Mutations in a helical minibinder against a Bacillaceae DUF3168 domain-containing protein

Target sequence: MKTAILSLQTAIYNRLSNDIQLAAKITGVYDAVDENTVFPYVTLGNGDTVNNWSTGTWYGEELTHTIHVWSRYKGKKEAIEIMNLIINALTQPLSLDGGFLVEFTQLEFMEVLSDPDDITRHGVMRYRFKIRNL

Starting binder sequence: GKSVFELFDELLADLDVLYDAREAVFRAEVAAAGEELGEEELEERLDRYLDTQDESEPDRLFRKWRERLRAHNQ

Modelled complex:
């Protein structure tokens, strides 16, 4: 397996779903939601390859992954509090299945937007990972 | 330099000051109106009030923090 996209997404899902502090503040971490999904919650975007390279003995990738927070309480404050918990949960380097090593983790971008309904707040976080094949 | 956690803690502190001040205004307005509200109704009304408030100040605080994050990442 040359790409860590699926392994990374799985590791993010597991880390966020199992973090006790985050789990106490959200209804769940989901890949897909519908109009019945209870707020506040987190959804995972897709992983994207930014760079890859190889040498005779080494292969690596730079990936980004987007994390979404959905909230309807206290304006933008609840969404921002949940984003803080996500940052805390991702402090320790992820362990990936499939023979990958995460060498670098960085929060690259964060934003909170109000949806057109004026009650839903949408936090967007983009993480960057440098990952090496073992 | 400051860690990402320290930068975020500063953002949360600034937001706490802002939202506490807005809550104080809301509670003063309810008291001035002479309204008798139960605790659950008061909390629901407060949540709606906070959602309708001008977003320029929290947006400015958040933009300032994003600039600090960008500088931190360089």
């Amino acid at each position: 397996m040359k790409t860590a996209i699926l392994s990374l997404q799985t590791a993010i899902y597991n880390r966020l779903s199992n973090d006790i502090q985050l789990a106490a503040k959200i209804t769940g971490v989901y890949d897909a939601v519908d109009e019945n999904t209870v707020f506040p919650y987190v959804t995972l975007g897709n992983g994207d390859t930014v760079n890859n390279w190889s040498t005779g003995t080494w292969y690596g990738e730079e990936l980004t992954h987007t994390i979404h927070v959905w909230s309807r309480y206290k304006g933008k404050k609840e969404a921002i509090e949940i984003m803080n918990l996500i940052i805390n949960a991702l402090t320790q380097p992820l362990s990936l299945d499939g023979g990958f090593l995460v060498e670098f983790t960085q929060l690259e971008f964060m934003e909170v937007l109000s949806d057109p309904d004026d009650i839903t707040r949408h936090g967007v976080m983009r993480y960057r990972f440098k990952i090496r094949n073992l | 330099g400051k860690s990402v956690f320290e930068l975020f803690d500063e953002l949360l502190a600034d937001l706490d000051v802002l939202y506490d001040a807005r809550e104080a205004v809301f509670r003063a307005e309810v008291a001035a109106a002479g309204e008798e509200l139960g605790e659950e109704e008061l909390e629901e009304r407060l949540d709606r009030y906070l959602d309708t408030q001008d977003e320029s100040e929290p947006d400015r605080l958040f933009r300032k923090w994003r600039e600090r994050l960008r500088a931190h990442n360089q």

The site on the DUF3168 protein spans a helix (Lys76 to Asn88), strands (Gln106 to Ser114, and Arg121) and adjoining loops, including Arg72 to Gly75. The 74-residue binder lays helix 1 along the target helix, helix 2 against that loop, and helix 3 mainly over the strands. All structures and binding effects here are computed, and confirming them would take experiments. Each round mutates the parent, meaning the best design so far.

1. Leu50Asn + Glu55Asp. Binder Leu50 rests against target Lys74, while Glu55 forms salt bridges with target Lys76 and Arg121 and a hydrogen bond to Ser114. The variant is predicted to bind more weakly and is dropped. It cannot be placed reliably on the target. The shorter aspartate may fall short of its partners, but losing the nonpolar leucine could also matter.

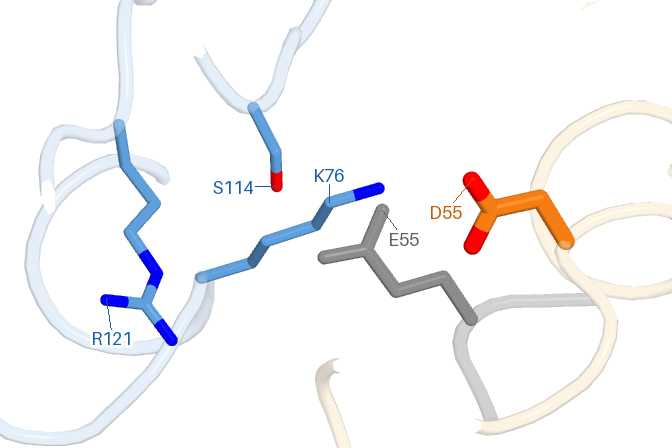
Glu55Asp, with the old side chain in gray, the new one in orange, and target Lys76, Ser114 and Arg121 in blue. In every panel, a dashed line is a polar contact in that particular model; only those that persist from model to model count as bonds in the text.

2. Asp51Lys + Leu69Pro. Binder Asp51 pairs with target Arg121 and hydrogen-bonds to the Gly75 backbone, and Leu69 touches target Leu107. Predicted binding is far weaker, with no dependable model of the complex. Lysine may be repelled by Arg121, and proline probably disrupts helix 3, though the effects cannot be separated.

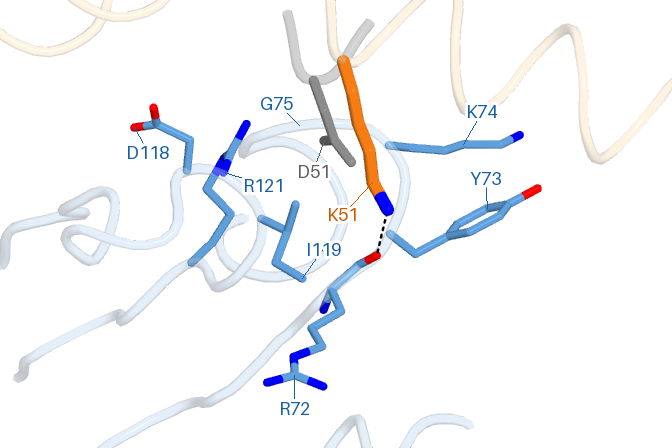
Asp51Lys beside target Gly75 and Arg121.

3. Asp51Gly. This removes the side chain that engages target Gly75 and Arg121. The variant is predicted to bind about as tightly as the parent, which stays. Glycine keeps a backbone hydrogen bond to Arg121, and binder Asp47 gains a salt bridge to target Lys74 while some nearby polar contacts lapse. The Asp51 side chain appears dispensable.

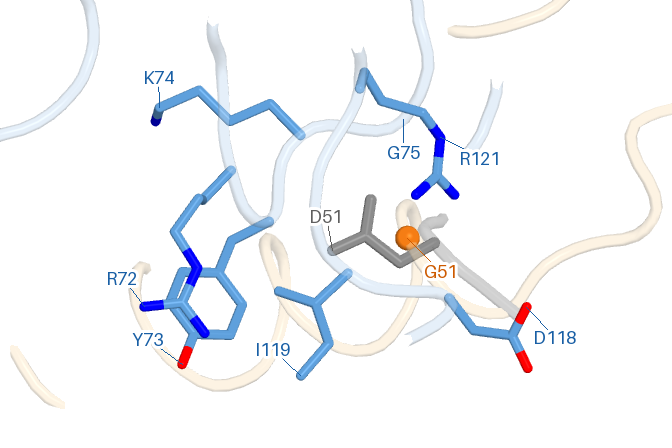
Asp51Gly with the target's Arg72 to Gly75 loop and Arg121.

4. Phe8Thr + Asp59Glu. Binder Phe8 sits among target Ile80, Met83, Asn84, Ile87 and Met110, and Asp59 pairs with target Lys76. This combination is predicted to bind much more weakly, and its position on the target is uncertain. A small, polar threonine probably leaves the hydrophobic patch poorly covered, although the longer acid may contribute.

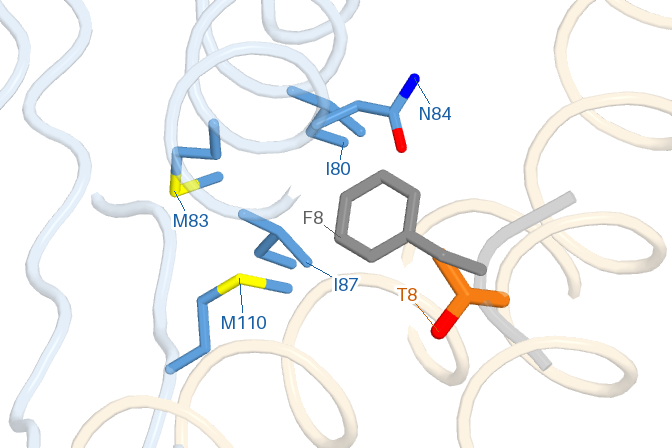
Phe8Thr, overlaid on the parent's pose, with target Ile80, Met83, Asn84, Ile87 and Met110.

5. Leu50Ile. The helix 2 leucine lies against target Lys74. Predicted binding is essentially unchanged, so leucine stays. Isoleucine makes the same contact, suggesting that the lysine accepts either nonpolar shape.

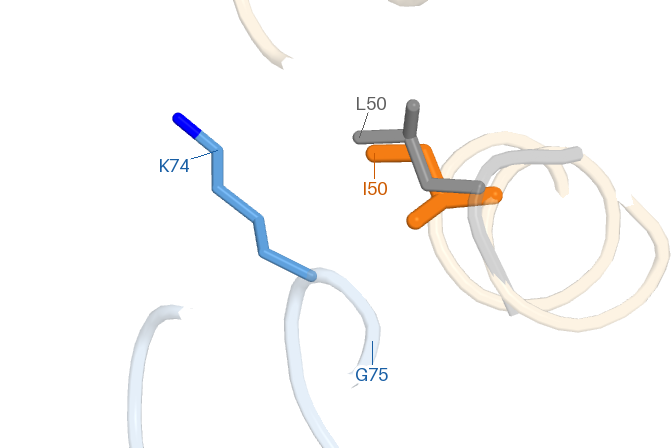
Leu50Ile next to target Lys74 and Gly75.

6. Trp65Phe. The helix 3 tryptophan contacts target Met110. The variant is predicted to bind more tightly and becomes the parent. Phenylalanine touches the same methionine, so the contacts do not explain the gain. The smaller ring may simply fit more easily.

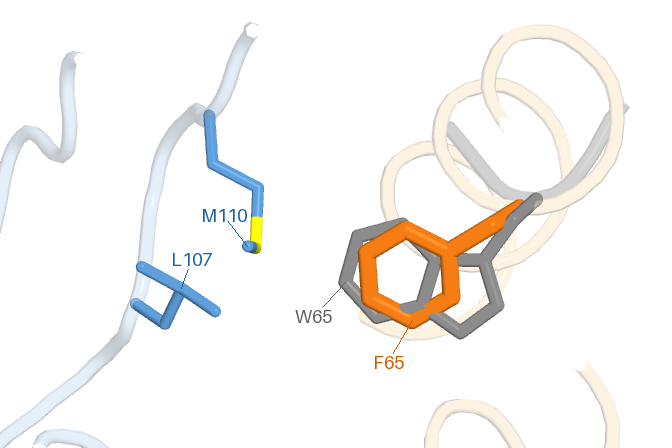
Trp65Phe near target Leu107 and Met110.

7. Phe62Ile. This helix 3 ring meets target Ile80, Met110, Glu111 and Val112. Much tighter binding is predicted, and the mutation is carried forward with Trp65Phe. Isoleucine keeps the nonpolar partners and leaves Glu111. Binder Leu11 now reaches target Ile80, while Phe8 loses target Met110. A compact, branched side chain may let the binder settle better where the target's helix and strand meet.

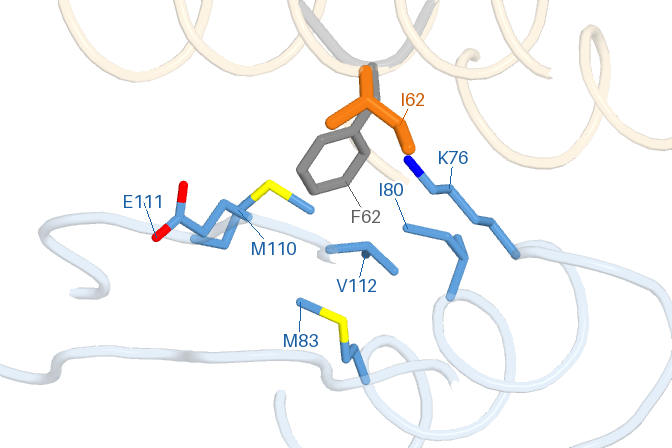
Phe62Ile among target Ile80, Met110, Glu111 and Val112.

8. Phe8Leu + Leu50Ser. In this parent, Phe8 covers target Ile80, Met83, Asn84 and Ile87, whereas Leu50 only grazes target Lys74 and Gly75. The variant is predicted to bind far more weakly. Leu8 retains only Asn84, and Ser50 makes no lasting contact. Lost hydrophobic packing at position 8 is the likelier cause, consistent with round 4, but neither round isolates it.

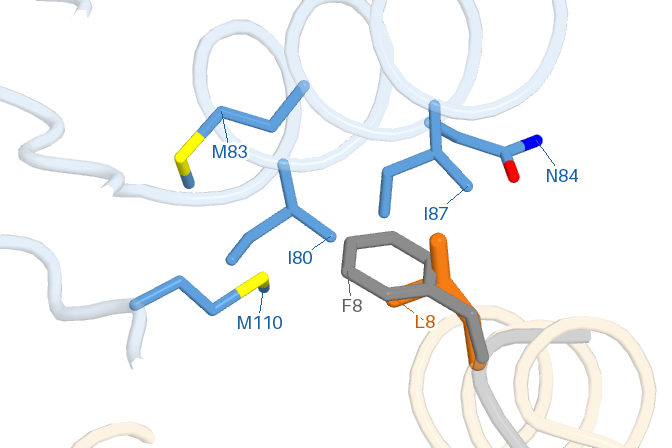
Phe8Leu facing target Ile80, Met83, Asn84 and Ile87.

9. Ile62Met + Arg66Phe. Binder Ile62 touches target Ile80, Met110 and Val112, while Arg66 lies over target Phe109 and Met110 and hydrogen-bonds to the latter's backbone. Predicted binding weakens sharply. Methionine trades Val112 for Glu111, and phenylalanine keeps only Phe109. Either the altered packing or the missing hydrogen bond, which a phenyl ring cannot supply, could be responsible.

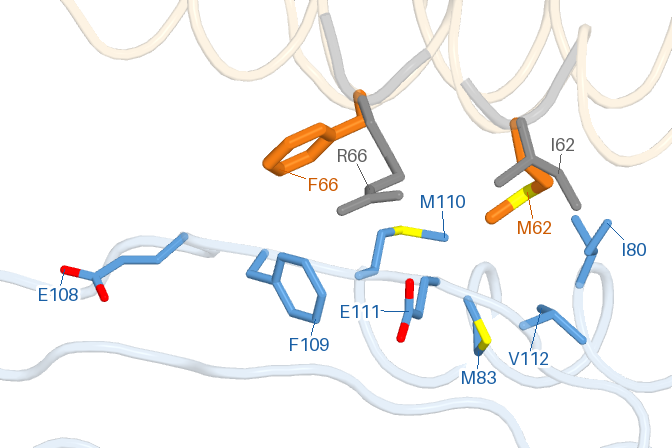
Ile62Met + Arg66Phe with target Ile80 and the strand from Glu108 to Val112.

10. Asp51Pro. Here the aspartate touches target Tyr73 and hydrogen-bonds to the backbones of Lys74 and Gly75. The prediction shows little change in binding, and the parent is retained. Proline rests on Gly75 and preserves the backbone hydrogen bond to target Arg121, again suggesting that the carboxylate is optional.

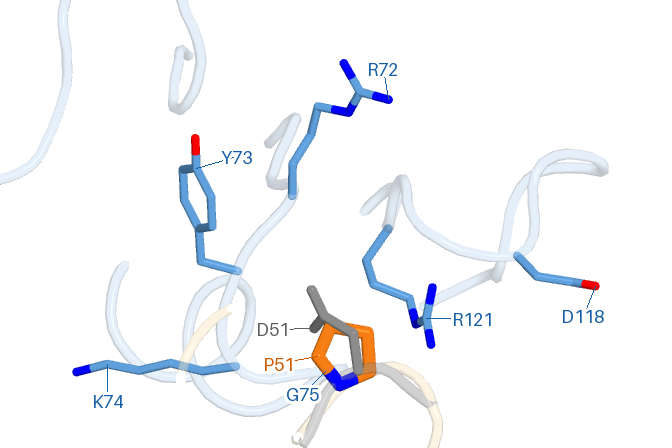
Asp51Pro beside target Tyr73, Lys74, Gly75 and Arg121.

11. Leu11Phe + Leu15Ile. Both helix 1 leucines contact target Ile80. The variant is predicted to bind more tightly, so both mutations join the parent. The new residues keep Ile80, and Ile15 adds target Lys77. Binder Asp20 also pairs with Lys77, and Val4 reaches target Leu107, though Leu12 leaves target Ile80. Helix 1 may sit more snugly, but neither mutation can be credited alone.

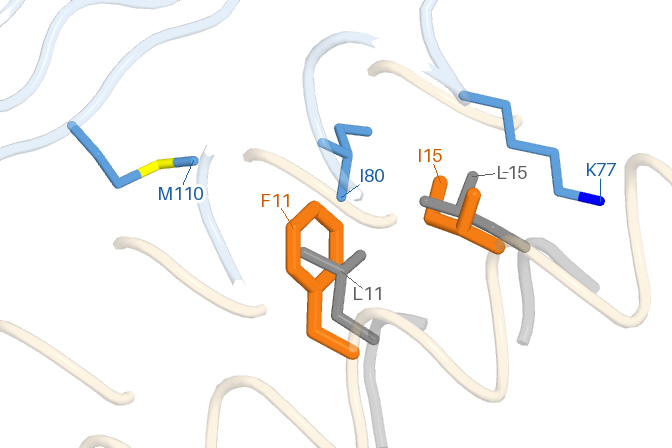
Leu11Phe + Leu15Ile with target Lys77, Ile80 and Met110.

12. Phe11Tyr + Asp51Tyr. Binder Phe11 lies on target Ile80, and Asp51 engages target Gly75 and Arg121. Far weaker binding is predicted, and no trustworthy bound arrangement emerges. Since glycine and proline are tolerated at position 51, losing its charge is an unlikely explanation. Tyrosine may crowd the target loop there, or bury a hydroxyl unfavorably at position 11.

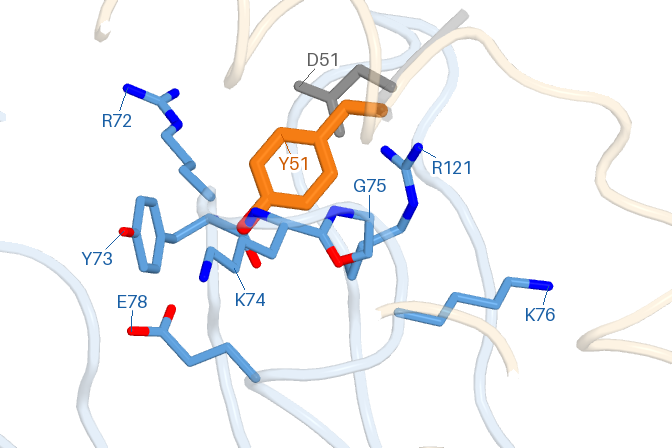
Asp51Tyr, overlaid on the parent's pose, with target Arg72 to Lys76 and Arg121.

13. Leu69Trp. The leucine contacts target Leu107 and Phe109. With tryptophan, the design is predicted to bind more weakly. Trp69 touches Leu107 and hydrogen-bonds to its backbone, but binder Asn73 loses its own bond to that backbone, and binder positions 66 and 69 both lose Phe109. The bulky indole seems to disturb its neighbors.

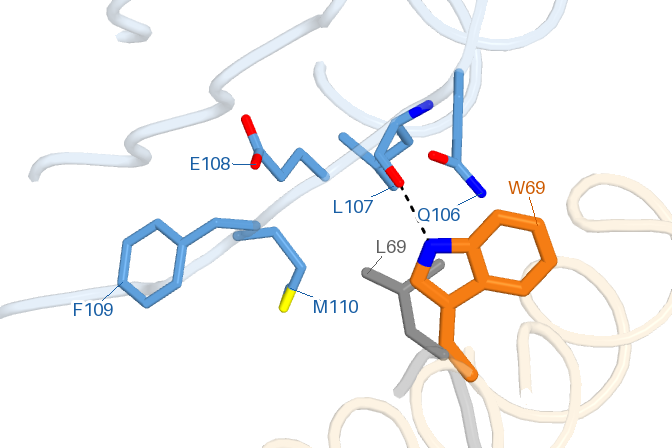
Leu69Trp along the target strand from Gln106 to Met110.

14. Val4Thr. This valine, early in helix 1, touches target Leu107. Binding is predicted to be about the same, and valine is kept. Threonine holds the contact, probably because its branched shape resembles valine's.

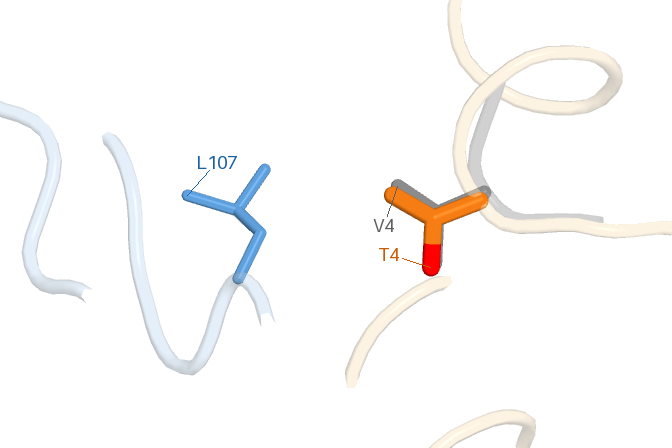
Val4Thr next to target Leu107.

15. Asp16Arg. The aspartate pairs with target Lys77 but lies near the like-charged Glu81. Reversing the charge leaves predicted binding level with the parent, which stays. Arginine pairs with Glu81 instead, so one salt bridge apparently substitutes for the other.

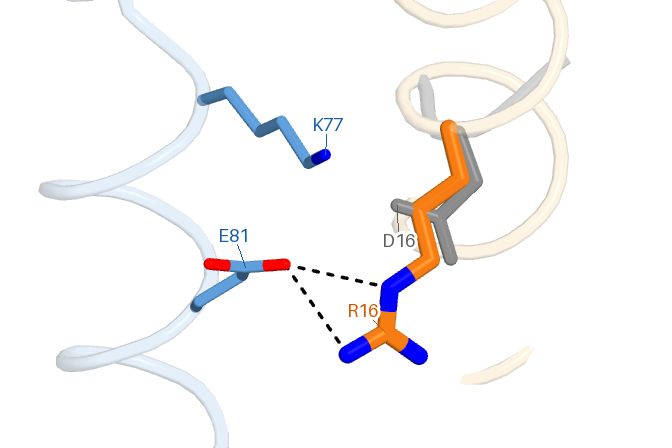
Asp16Arg with target Lys77 and Glu81.

16. Asp47Thr. Binder Asp47 leans on target Tyr73 and hydrogen-bonds to the Lys74 backbone. The variant is predicted to bind about equally well and is not adopted. Threonine keeps Tyr73 but loses the hydrogen bond, which may therefore contribute little.

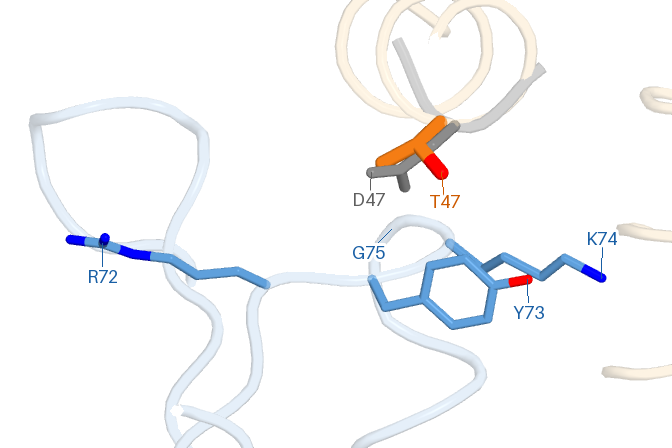
Asp47Thr beside target Tyr73 and Lys74.

The best design is that of round 11, carrying Leu11Phe + Leu15Ile + Phe62Ile + Trp65Phe. It is predicted to bind much more tightly than the starting binder, and its interface is modelled with confidence.

Final binder sequence: GKSVFELFDEFLADIDVLYDAREAVFRAEVAAAGEELGEEELEERLDRYLDTQDESEPDRLIRKFRERLRAHNQ

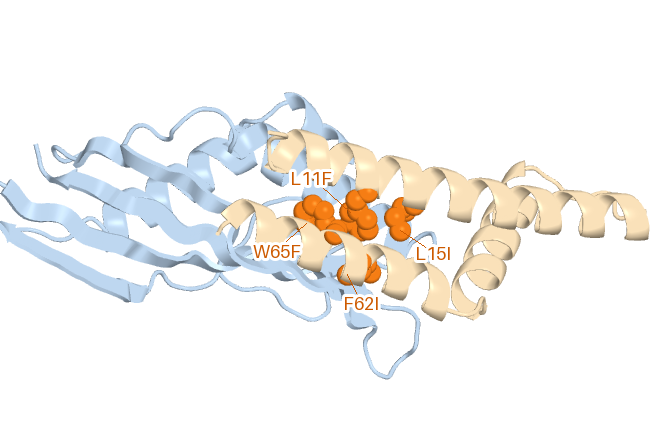
The final complex, with the target in pale blue, the binder in pale orange, and side chains that differ from the start as orange spheres.

The predictions favor a closely fitted hydrophobic core over target Ile80, Met83, Ile87, Met110 and Val112. On binder helix 1, this means phenylalanine at position 8 and the combination of Phe11 with Ile15, although the evidence comes from paired mutations. On helix 3, moderate size does better than bulk: isoleucine over phenylalanine at 62, phenylalanine over tryptophan at 65, and leucine over tryptophan at 69.

Around this core, the favored design keeps Glu55 and Asp59 facing target Lys76, and Arg66 bonded to the target strand, none of them tested alone. Binder positions 4, 16, 47, 50 and 51 tolerate the single mutations tried, without predicted gain. Beyond excess bulk on helix 3, the paired mutations suggest avoiding smaller side chains at 8, tyrosine at 11, lysine or tyrosine at 51, and proline at 69.